# Mutating a nanobody against a bacterial MarR family regulator

Target, a MarR family transcriptional regulator: MIKIKRIYESSGDGDGYRILVDRLWPRGISKGSAHIDVWMKEVAPSADLRKWFNHETEKWEEFTRLYTRELTENKPMLLDIKKLEKEHKTVTLLYGAKDTEHNQAQVLLKVLEKI

Starting nanobody: EVQLLESGGGLVQAGDSLRLSCAASGRTSSTYTYGWFRQAPGKEREFVAAIILGLGETYYADSVKGRFTISRDNAKNTVYLQMNSLKPEDTAIYYCAAANFVILKGPPRESLYSYWGQGTQVTVSS

This is the structural model for those sequences.
């Protein structure tokens, strides 16, 4: 099972293995106290794609297309996540964005479900 | 992808020192965690040491703590394992391994590493 949760929500036992999928470390969270098992910076959208999107929801469909292409070109990291899901039964993808519908974790989840 | 090549193994006497090298090549800019594992004949492969780039944190198995030191030369893309006060029990094939993510909790499990070298033999005689 692969879940999505905002990093600022409470952690719980049902989260399983917790993976941060942002390129930048989230504000207000110390690395020493974070309930994060691994930080997968390189699975996040490229810096150029993130800057171009700039949280502009009218760009969401094109962002989805471009990020899906980036993920297809980074297949080993997708397979790493699937391996962790097999080992831990549950993986939770953690993201920092306030928009719960238009964030990179939503696209990543859809890509992972197809493999 | 990332290729790892170990070197520096050999035959030494108990109490000697030896330095292993792991040269990384390929797409190394996205590799954040390096580790050393070892496998003695007839035993399971076991964790020895890890270094997390950027954080600078290191982890050691209890059996080597205080005797072994993991380090990195960023300019050469090379990870080292300095092994001091070697014992016959340290006899094993030593493997370098790498992961494309930052491991934040505990010593990294073997399953977290995607890239592996072919290993270098270390033999410690009494």
């Amino acid at each position: 099972m692969i879940k999505i949760k905002r990093i600022y929500e409470s952690s719980g036992d049902g989260d399983g293995y917790r993976i941060l999928v942002d390129r930048l470390w989230p504000r207000g969270i110390s690395k020493g106290s974070a309930h994060i098992d691994v930080w997968m910076k390189e699975v996040a959208p490229s810096a150029d794609l993130r800057k171009w999107f700039n949280h502009e929801t009218e760009k969401w469909e094109e962002f989805t297309r471009l990020y899906t292409r980036e993920l297809t070109e980074n297949k080993p990291m997708l397979l790493d996540i699937k391996k962790l899901e097999k080992e831990h039964k549950t993986v939770t993808l953690l993201y920092g964005a306030k928009d719960t519908e238009h964030n990179q974790a939503q696209v990543l989840l859809k890509v992972l479900e197809k493999i | 992808e990332v290729q790892l090549l170990e070197s520096g193994g050999g035959l030494v006497q108990a109490g000697d020192s030896l330095r292993l090298s792991c040269a990384a090549s390929g797409r190394t800019s996205s590799t954040y965690t390096y580790g050393w594992f070892r496998q003695a004949p007839g035993k399971e492969r076991e964790f020895v040491a890890a270094i997390i780039l950027g954080l600078g944190e290191t982890y050691y198995a209890d059996s080597v703590k205080g005797r072994f030191t993991i380090s990195r030369d960023n300019a050469k893309n090379t990870v080292y394992l300095q092994m001091n006060s070697l014992k016959p029990e340290d006899t094993a094939i030593y493997y370098c391994a790498a992961a494309n993510f930052v491991i934040l909790k505990g010593p990294p499990r073997e399953s977290l590493y995607s890239y592996w070298g072919q290993g270098t033999q270390v033999t410690v005689s009494s």

The site includes a target loop running from His35 to Met40, followed by Lys41 and Glu42, and a largely helical stretch from Glu73 to His88. Target Tyr17, Trp25 and Lys31 complete it. The binder's CDR3 makes most of the starting contacts. Numbering is sequential along each chain and follows no antibody scheme.

All structures and effects on binding here are a computational model's presumably reasonable guesses, and none has been measured. Each variant is compared with the parent sequence, meaning the best design so far.

## S114T

Binder Ser114 hydrogen-bonds to target Asp80. What does threonine's extra methyl group do?

Prediction: The mutation is neutral, and serine stays. Thr114 only grazes target Asp80, suggesting that the hydrogen bond contributes little.

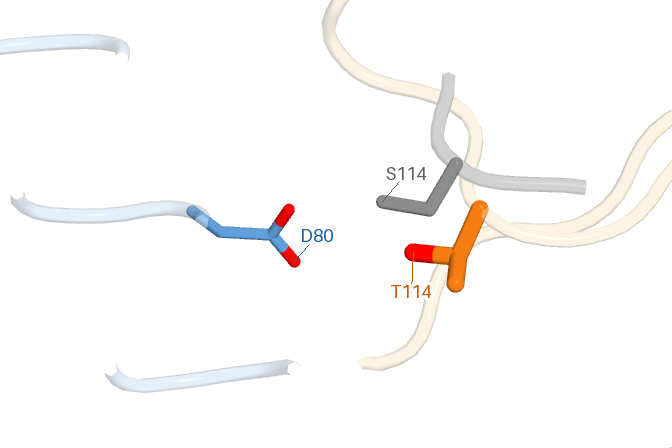
S114T beside target Asp80, with the old side chain gray, the new one orange and the target blue. Throughout, dashed lines are the polar contacts of just the one model drawn; only those that persist from model to model count as bonds in the text.

## Y32K, R109Y and L112Y

Binder Tyr32 lies against target Lys41 and Glu42, hydrogen-bonding to the latter. Binder Arg109 hydrogen-bonds to target His88, and Leu112 brushes target Tyr17 and Leu84. What if all three change?

Prediction: Predicted affinity decreases sharply, and the variant is dropped. The binder cannot be placed reliably, so no contact or single mutation can be blamed.

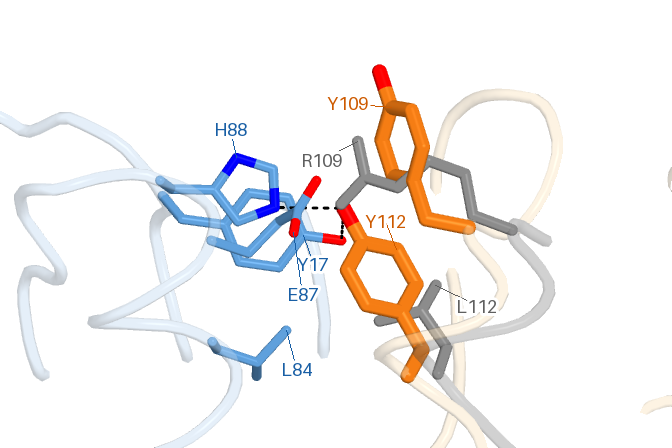
L112Y and R109Y with target Tyr17, Leu84, Glu87 and His88.

## T31V

Binder Thr31, in CDR1, has no lasting contact with the target. Does valine matter here?

Prediction: Computed affinity is essentially unchanged, and threonine stays. Valine also finds no steady partner, although a few CDR3 contacts shift.

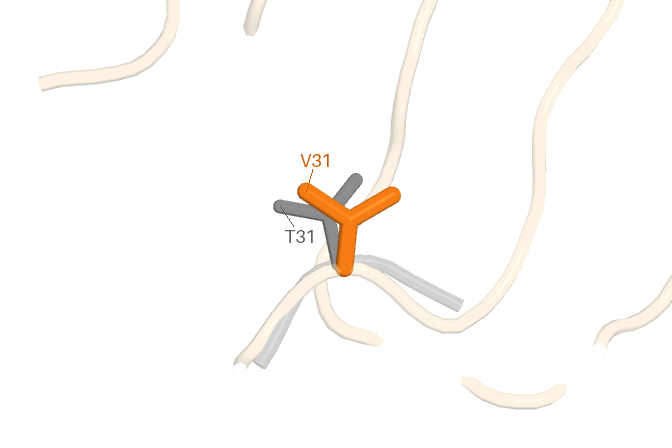
T31V, with no target residue near enough to draw.

## Y32Q

Binder Tyr32 rests on target Lys41 and Glu42 and hydrogen-bonds to Glu42. How does glutamine compare?

Prediction: Y32Q is predicted to be beneficial and joins the parent sequence. Gln32 keeps only the Lys41 contact. Elsewhere, binder Arg27 gains a hydrogen bond to the target's Glu73 backbone, Asn100 gains one to target Asp80, and Phe101 reaches target Leu84. Removing the ring may let the binder settle against the helical stretch.

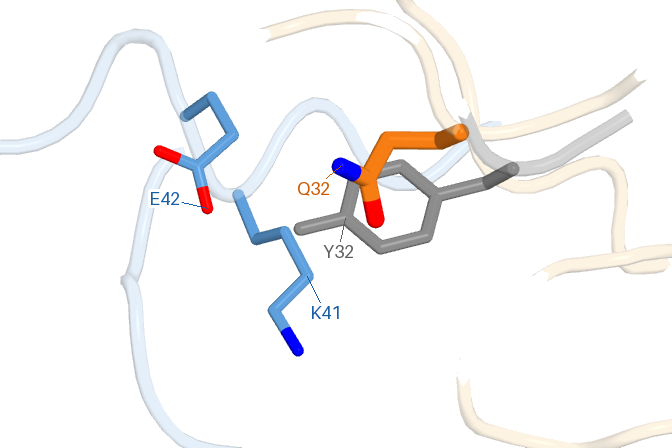
Y32Q with target Lys41 and Glu42.

## S30R, Q32S and F101Y

Binder Ser30 touches target Met77, Gln32 touches target Lys41, and Phe101 sits among target Val38, Met40, Asp80 and Leu84. How does this combination fare?

Prediction: It is predicted to be strongly deleterious and is discarded. No dependable binding arrangement emerges. A hydroxyl might fit poorly in Phe101's largely nonpolar surroundings, but this variant does not isolate that mutation.

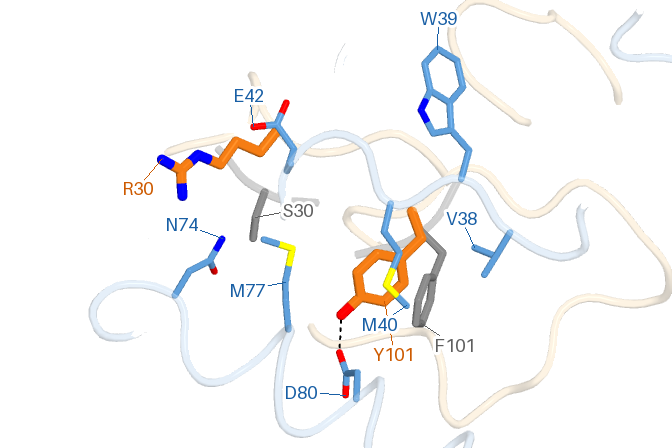
F101Y and S30R with target Val38, Met40, Glu42, Asn74, Met77 and Asp80.

## F101H, V102L and K105V

Binder Phe101 contacts target Val38, Met40, Asp80 and Leu84. Its neighbour Val102 leans on target Trp39 and shares a backbone hydrogen bond with it, while binder Lys105 skims target Ala34 through Asp37. What follows from replacing them?

Prediction: Modelled affinity decreases, so the parent sequence stands. His101 hydrogen-bonds to target Asp80 and exchanges Leu84 for Met77, Leu102 adds target Lys41, and Val105 meets target Asp37. The hydrogen bonds from binder Arg27 and Asn100 disappear. Histidine's polarity may be costly, though the three effects cannot be separated.

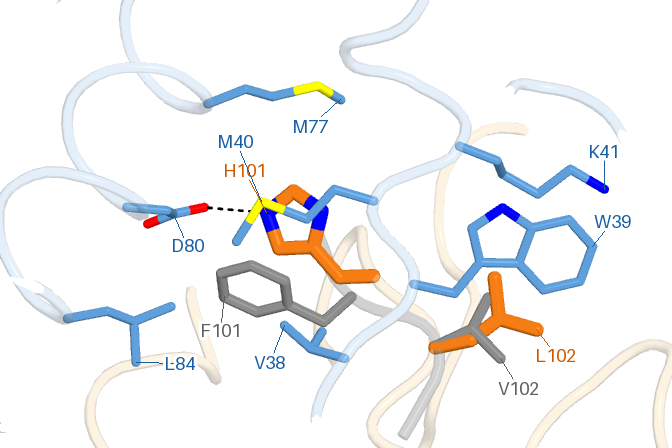
F101H and V102L with target Val38, Trp39, Met40, Lys41 and Asp80.

## S30R, V102Q and S111Y

Binder Ser30 touches target Met77, and Val102 pairs with target Trp39. Binder Ser111 hydrogen-bonds to target Glu87 and, through its backbone, to Lys83. What do three larger side chains do?

Prediction: Predicted affinity increases greatly, and all three mutations are carried forward. Arg30 contacts target Glu42 and hydrogen-bonds to target Asn74, while Gln102 preserves the Trp39 pairing. Tyr111 keeps the backbone bond and lies across target Leu84, Glu87 and His88, hydrogen-bonding to the histidine. This broader coverage of the helix plausibly helps, but the gain belongs to the set.

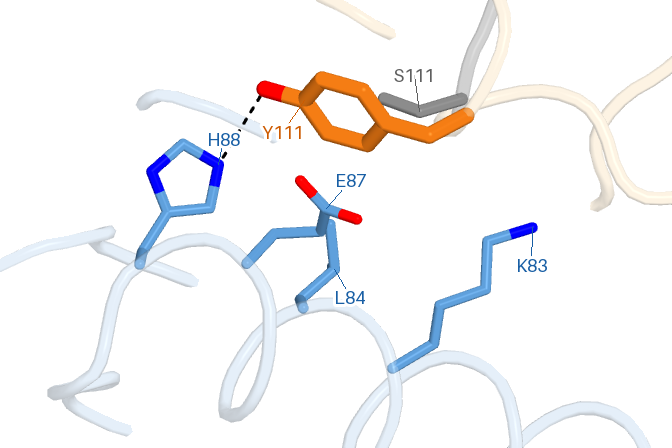
S111Y with target Lys83, Leu84, Glu87 and His88.

## P108D

Binder Pro108, in CDR3, makes no steady contact with the target. Does aspartate change anything?

Prediction: The mutation is predicted to be beneficial and enters the parent sequence. Asp108 has no steady partner either. Binder Lys105 gains contact with target Asp37 and Leu104 loses target Trp39, but these shifts do not clearly explain the gain.

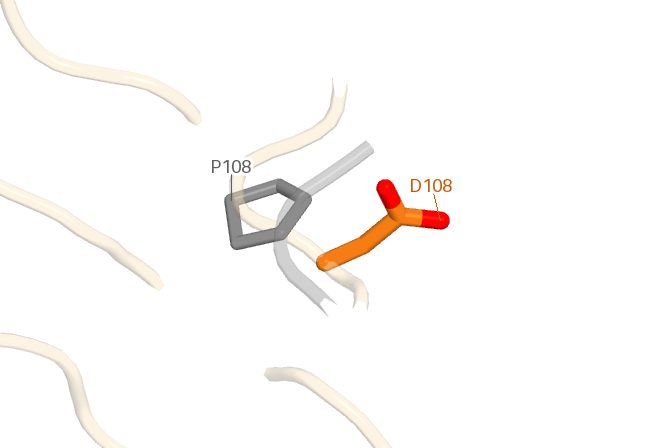
P108D, with no target residue near enough to draw.

## K105R

Binder Lys105 rests against target Asp37, and their backbones share a hydrogen bond. What does arginine offer?

Prediction: The swap is predicted to be neutral, and lysine remains. Arg105 keeps both contacts and adds a salt bridge to target Asp37, whose value may be offset by the cost of stripping water from the charges.

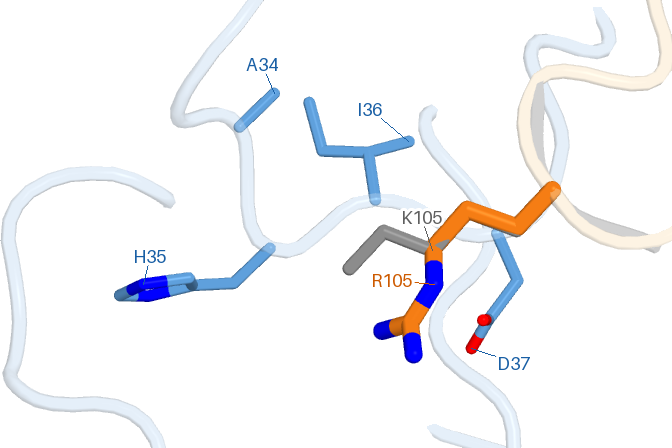
K105R with target Ala34, His35, Ile36 and Asp37.

## Y111K

Binder Tyr111 covers target Leu84, Glu87 and His88. How does a lysine do next to that glutamate?

Prediction: Expected affinity decreases, and tyrosine is retained. Lys111 holds the backbone bond to target Lys83 and touches Glu87 without forming a salt bridge, but loses Leu84 and His88. Binder Arg109 now hydrogen-bonds to target His88, apparently without making up for the ring.

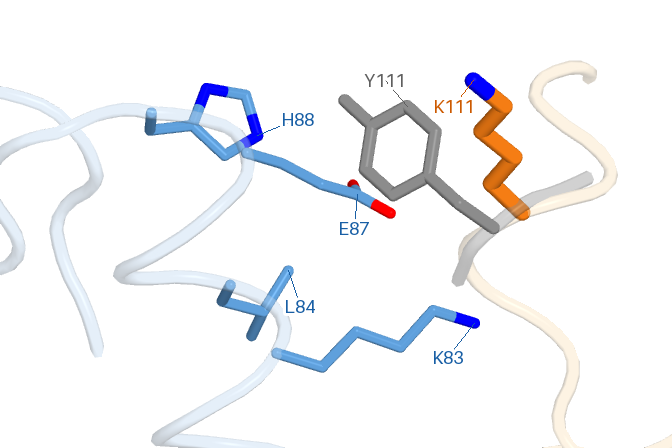
Y111K with target Lys83, Leu84, Glu87 and His88.

## Q102I

In the current parent sequence, binder Gln102 hydrogen-bonds to target Lys31 and pairs with target Trp39. What if it becomes nonpolar?

Prediction: Modelled affinity holds about level, and glutamine stays. Ile102 loses the Lys31 bond but keeps the packing and backbone bond with target Trp39, which seem to matter more.

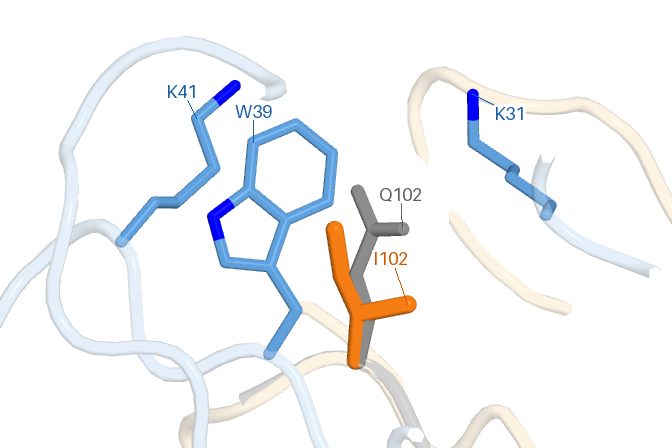
Q102I with target Lys31, Trp39 and Lys41.

## L112M

Binder Leu112 sits against target Tyr17. How does the longer, unbranched methionine compare?

Prediction: L112M is predicted to be deleterious and is not kept. Met112 touches both target Tyr17 and Leu84, and further contacts appear elsewhere, so the contacts do not explain the decline. Holding a more flexible side chain still may carry a cost.

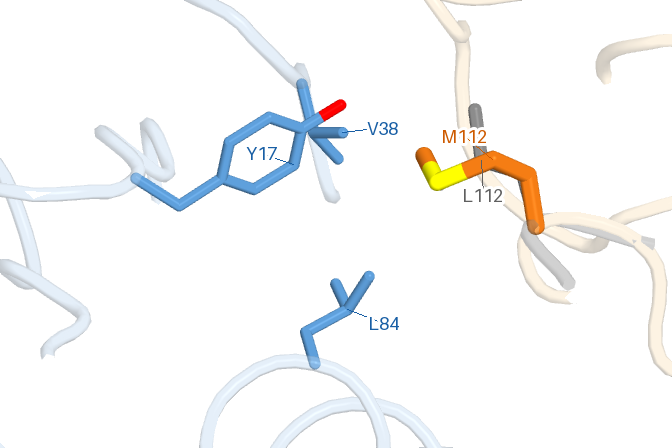
L112M with target Tyr17, Val38 and Leu84.

## Q32F

Binder Gln32 now only brushes target Lys41 and Glu42. What happens with phenylalanine?

Prediction: Computed affinity decreases, leaving glutamine in place. Phe32 finds no steady partner, binder Glu1 loses a contact with target Pro76, and Arg30 loses its bond to target Asn74. Together with Y32Q, this suggests that an aromatic ring here disturbs how the binder sits.

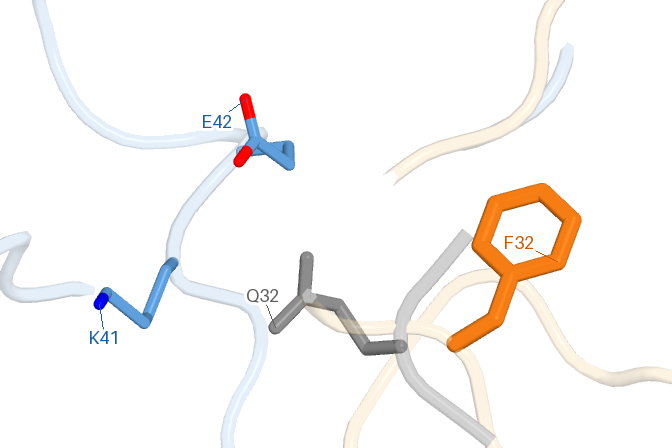
Q32F with target Lys41 and Glu42.

## L112K

Binder Leu112 offers target Tyr17 a nonpolar surface. What is the effect of a charge here?

Prediction: A large decrease in predicted affinity rules the variant out. Lys112 still touches target Tyr17 and even hydrogen-bonds to it, but binder Tyr111 loses target Leu84. Partly burying a charge probably costs more than the bond returns.

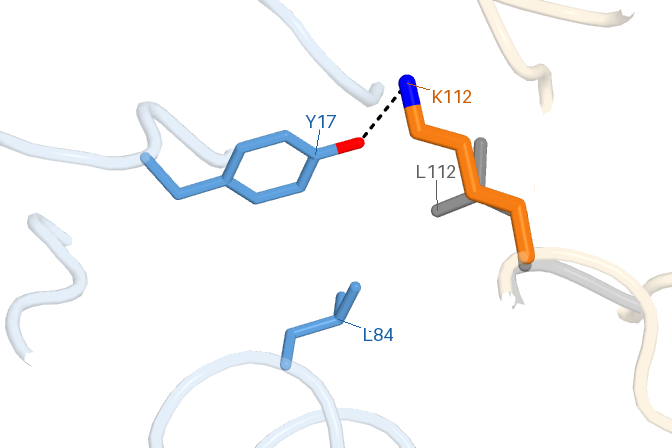
L112K with target Tyr17 and Leu84.

## R30I, Q102I and Y111S

Binder Arg30 contacts target Glu42 and Asn74, Gln102 contacts target Lys31 and Trp39, and Tyr111 spans target Leu84, Glu87 and His88. How do two isoleucines and a serine fare?

Prediction: The combination is predicted to be deleterious and is set aside. Ile30 trades target Asn74 for Met77, and Ile102 trades target Lys31 for Lys41. Ser111 hydrogen-bonds to target Glu87 but lacks the ring's packing. Since Q102I alone is neutral, positions 30 and 111 are the likelier causes.

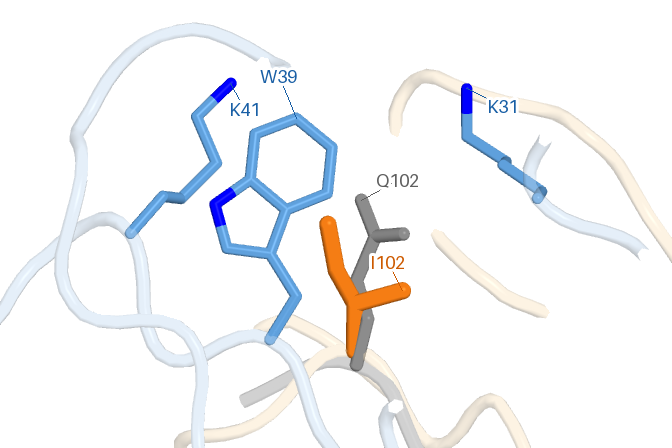
Q102I with target Lys31, Trp39 and Lys41.

## L104M, K105R and Y111N

Binder Leu104 nestles against target Trp25, Ile36 and Val38, Lys105 pairs with target Asp37, and Tyr111 covers target Leu84, Glu87 and His88. What do these mutations do together?

Prediction: Predicted affinity decreases, and none is kept. Met104 touches more of the target and Arg105 forms a salt bridge with target Asp37. Asn111 hydrogen-bonds to target Glu87 but gives up the packing on the helix. That loss fits the other replacements of binder Tyr111, though L104M may contribute.

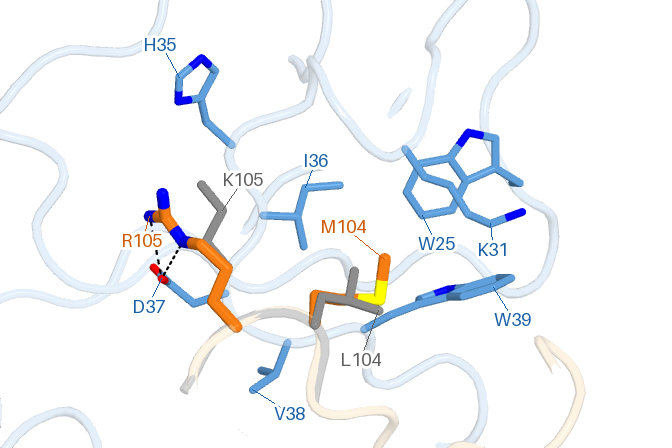
L104M and K105R with target Trp25, Lys31, Ile36, Asp37, Val38 and Trp39.

## F101D

Binder Phe101 lies against target Val38, Met40 and Asp80. What does aspartate do in its place?

Prediction: F101D is predicted to be highly deleterious and is rejected. The binder's position becomes too uncertain to read contacts from. A likely reason is that the mutation removes hydrophobic packing while putting a negative charge near target Asp80.

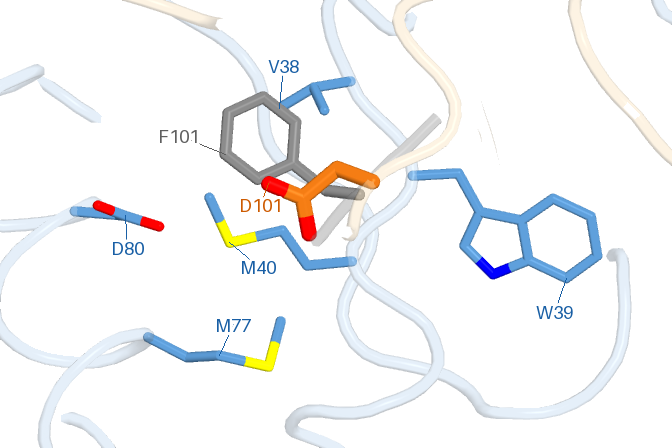
F101D with target Val38, Trp39, Met40, Met77 and Asp80.

## L104A

Binder Leu104 contacts target Trp25, Ile36 and Val38, and its backbone bonds to that of target Asp37. How much does side-chain size matter?

Prediction: Modelled affinity decreases steeply, so leucine stays. Ala104 keeps the backbone bond and touches target Ile36 and Asp37, but no longer reaches Trp25 or Val38. Binder Leu112 also loses target Tyr17. Backbone pairing apparently cannot replace filling this hydrophobic patch.

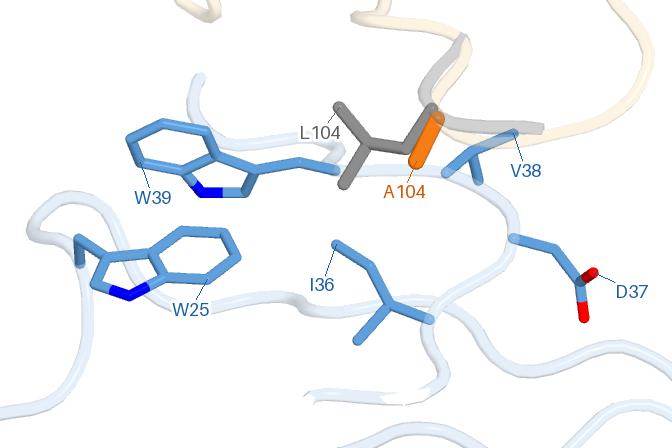
L104A with target Trp25, Ile36, Asp37, Val38 and Trp39.

## The design with S30R, Y32Q, V102Q, P108D and S111Y

The best design overall: EVQLLESGGGLVQAGDSLRLSCAASGRTSRTQTYGWFRQAPGKEREFVAAIILGLGETYYADSVKGRFTISRDNAKNTVYLQMNSLKPEDTAIYYCAAANFQILKGPDREYLYSYWGQGTQVTVSS

Its predicted affinity is far higher than that of the starting nanobody, and its interface is modelled with confidence.

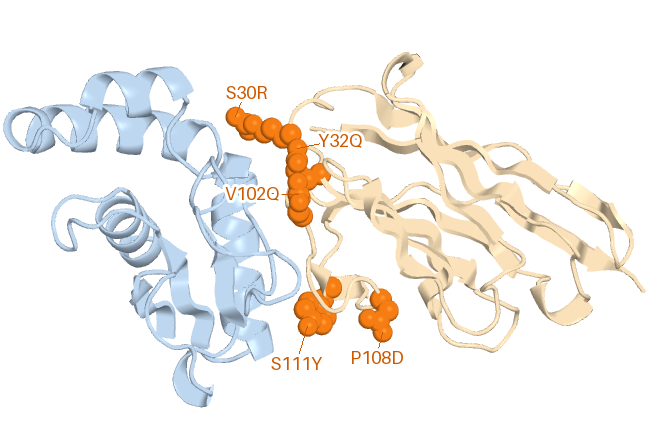
The whole final complex, with the target pale blue, the binder pale orange and the side chains that differ from the start as orange spheres.

## What this target wants from a binder

The predictions favor a CDR3 whose backbone pairs with target Asp37 and Trp39 through binder positions 102, 104 and 105. Around this pairing they favor hydrophobic binder side chains: Phe101 against target Val38 and Met40, Leu104 against target Trp25, Ile36 and Val38, and Leu112 against target Tyr17. Tyrosine is preferred at binder position 111, where it both covers the helix and hydrogen-bonds to target His88.

Elsewhere in the binder, glutamine is favored at 32 and aspartate over proline at 108. Arg30 belongs to the best design but is never tested alone. There is some freedom at 102 (glutamine or isoleucine), 105 (lysine or arginine), 114 (serine or threonine) and 31 (threonine or valine).

The predictions argue against aromatic rings at binder position 32, aspartate at 101, alanine at 104, losing the ring at 111, and lysine or methionine at 112. They also discourage trading well-fitted nonpolar packing for an extra hydrogen bond or salt bridge.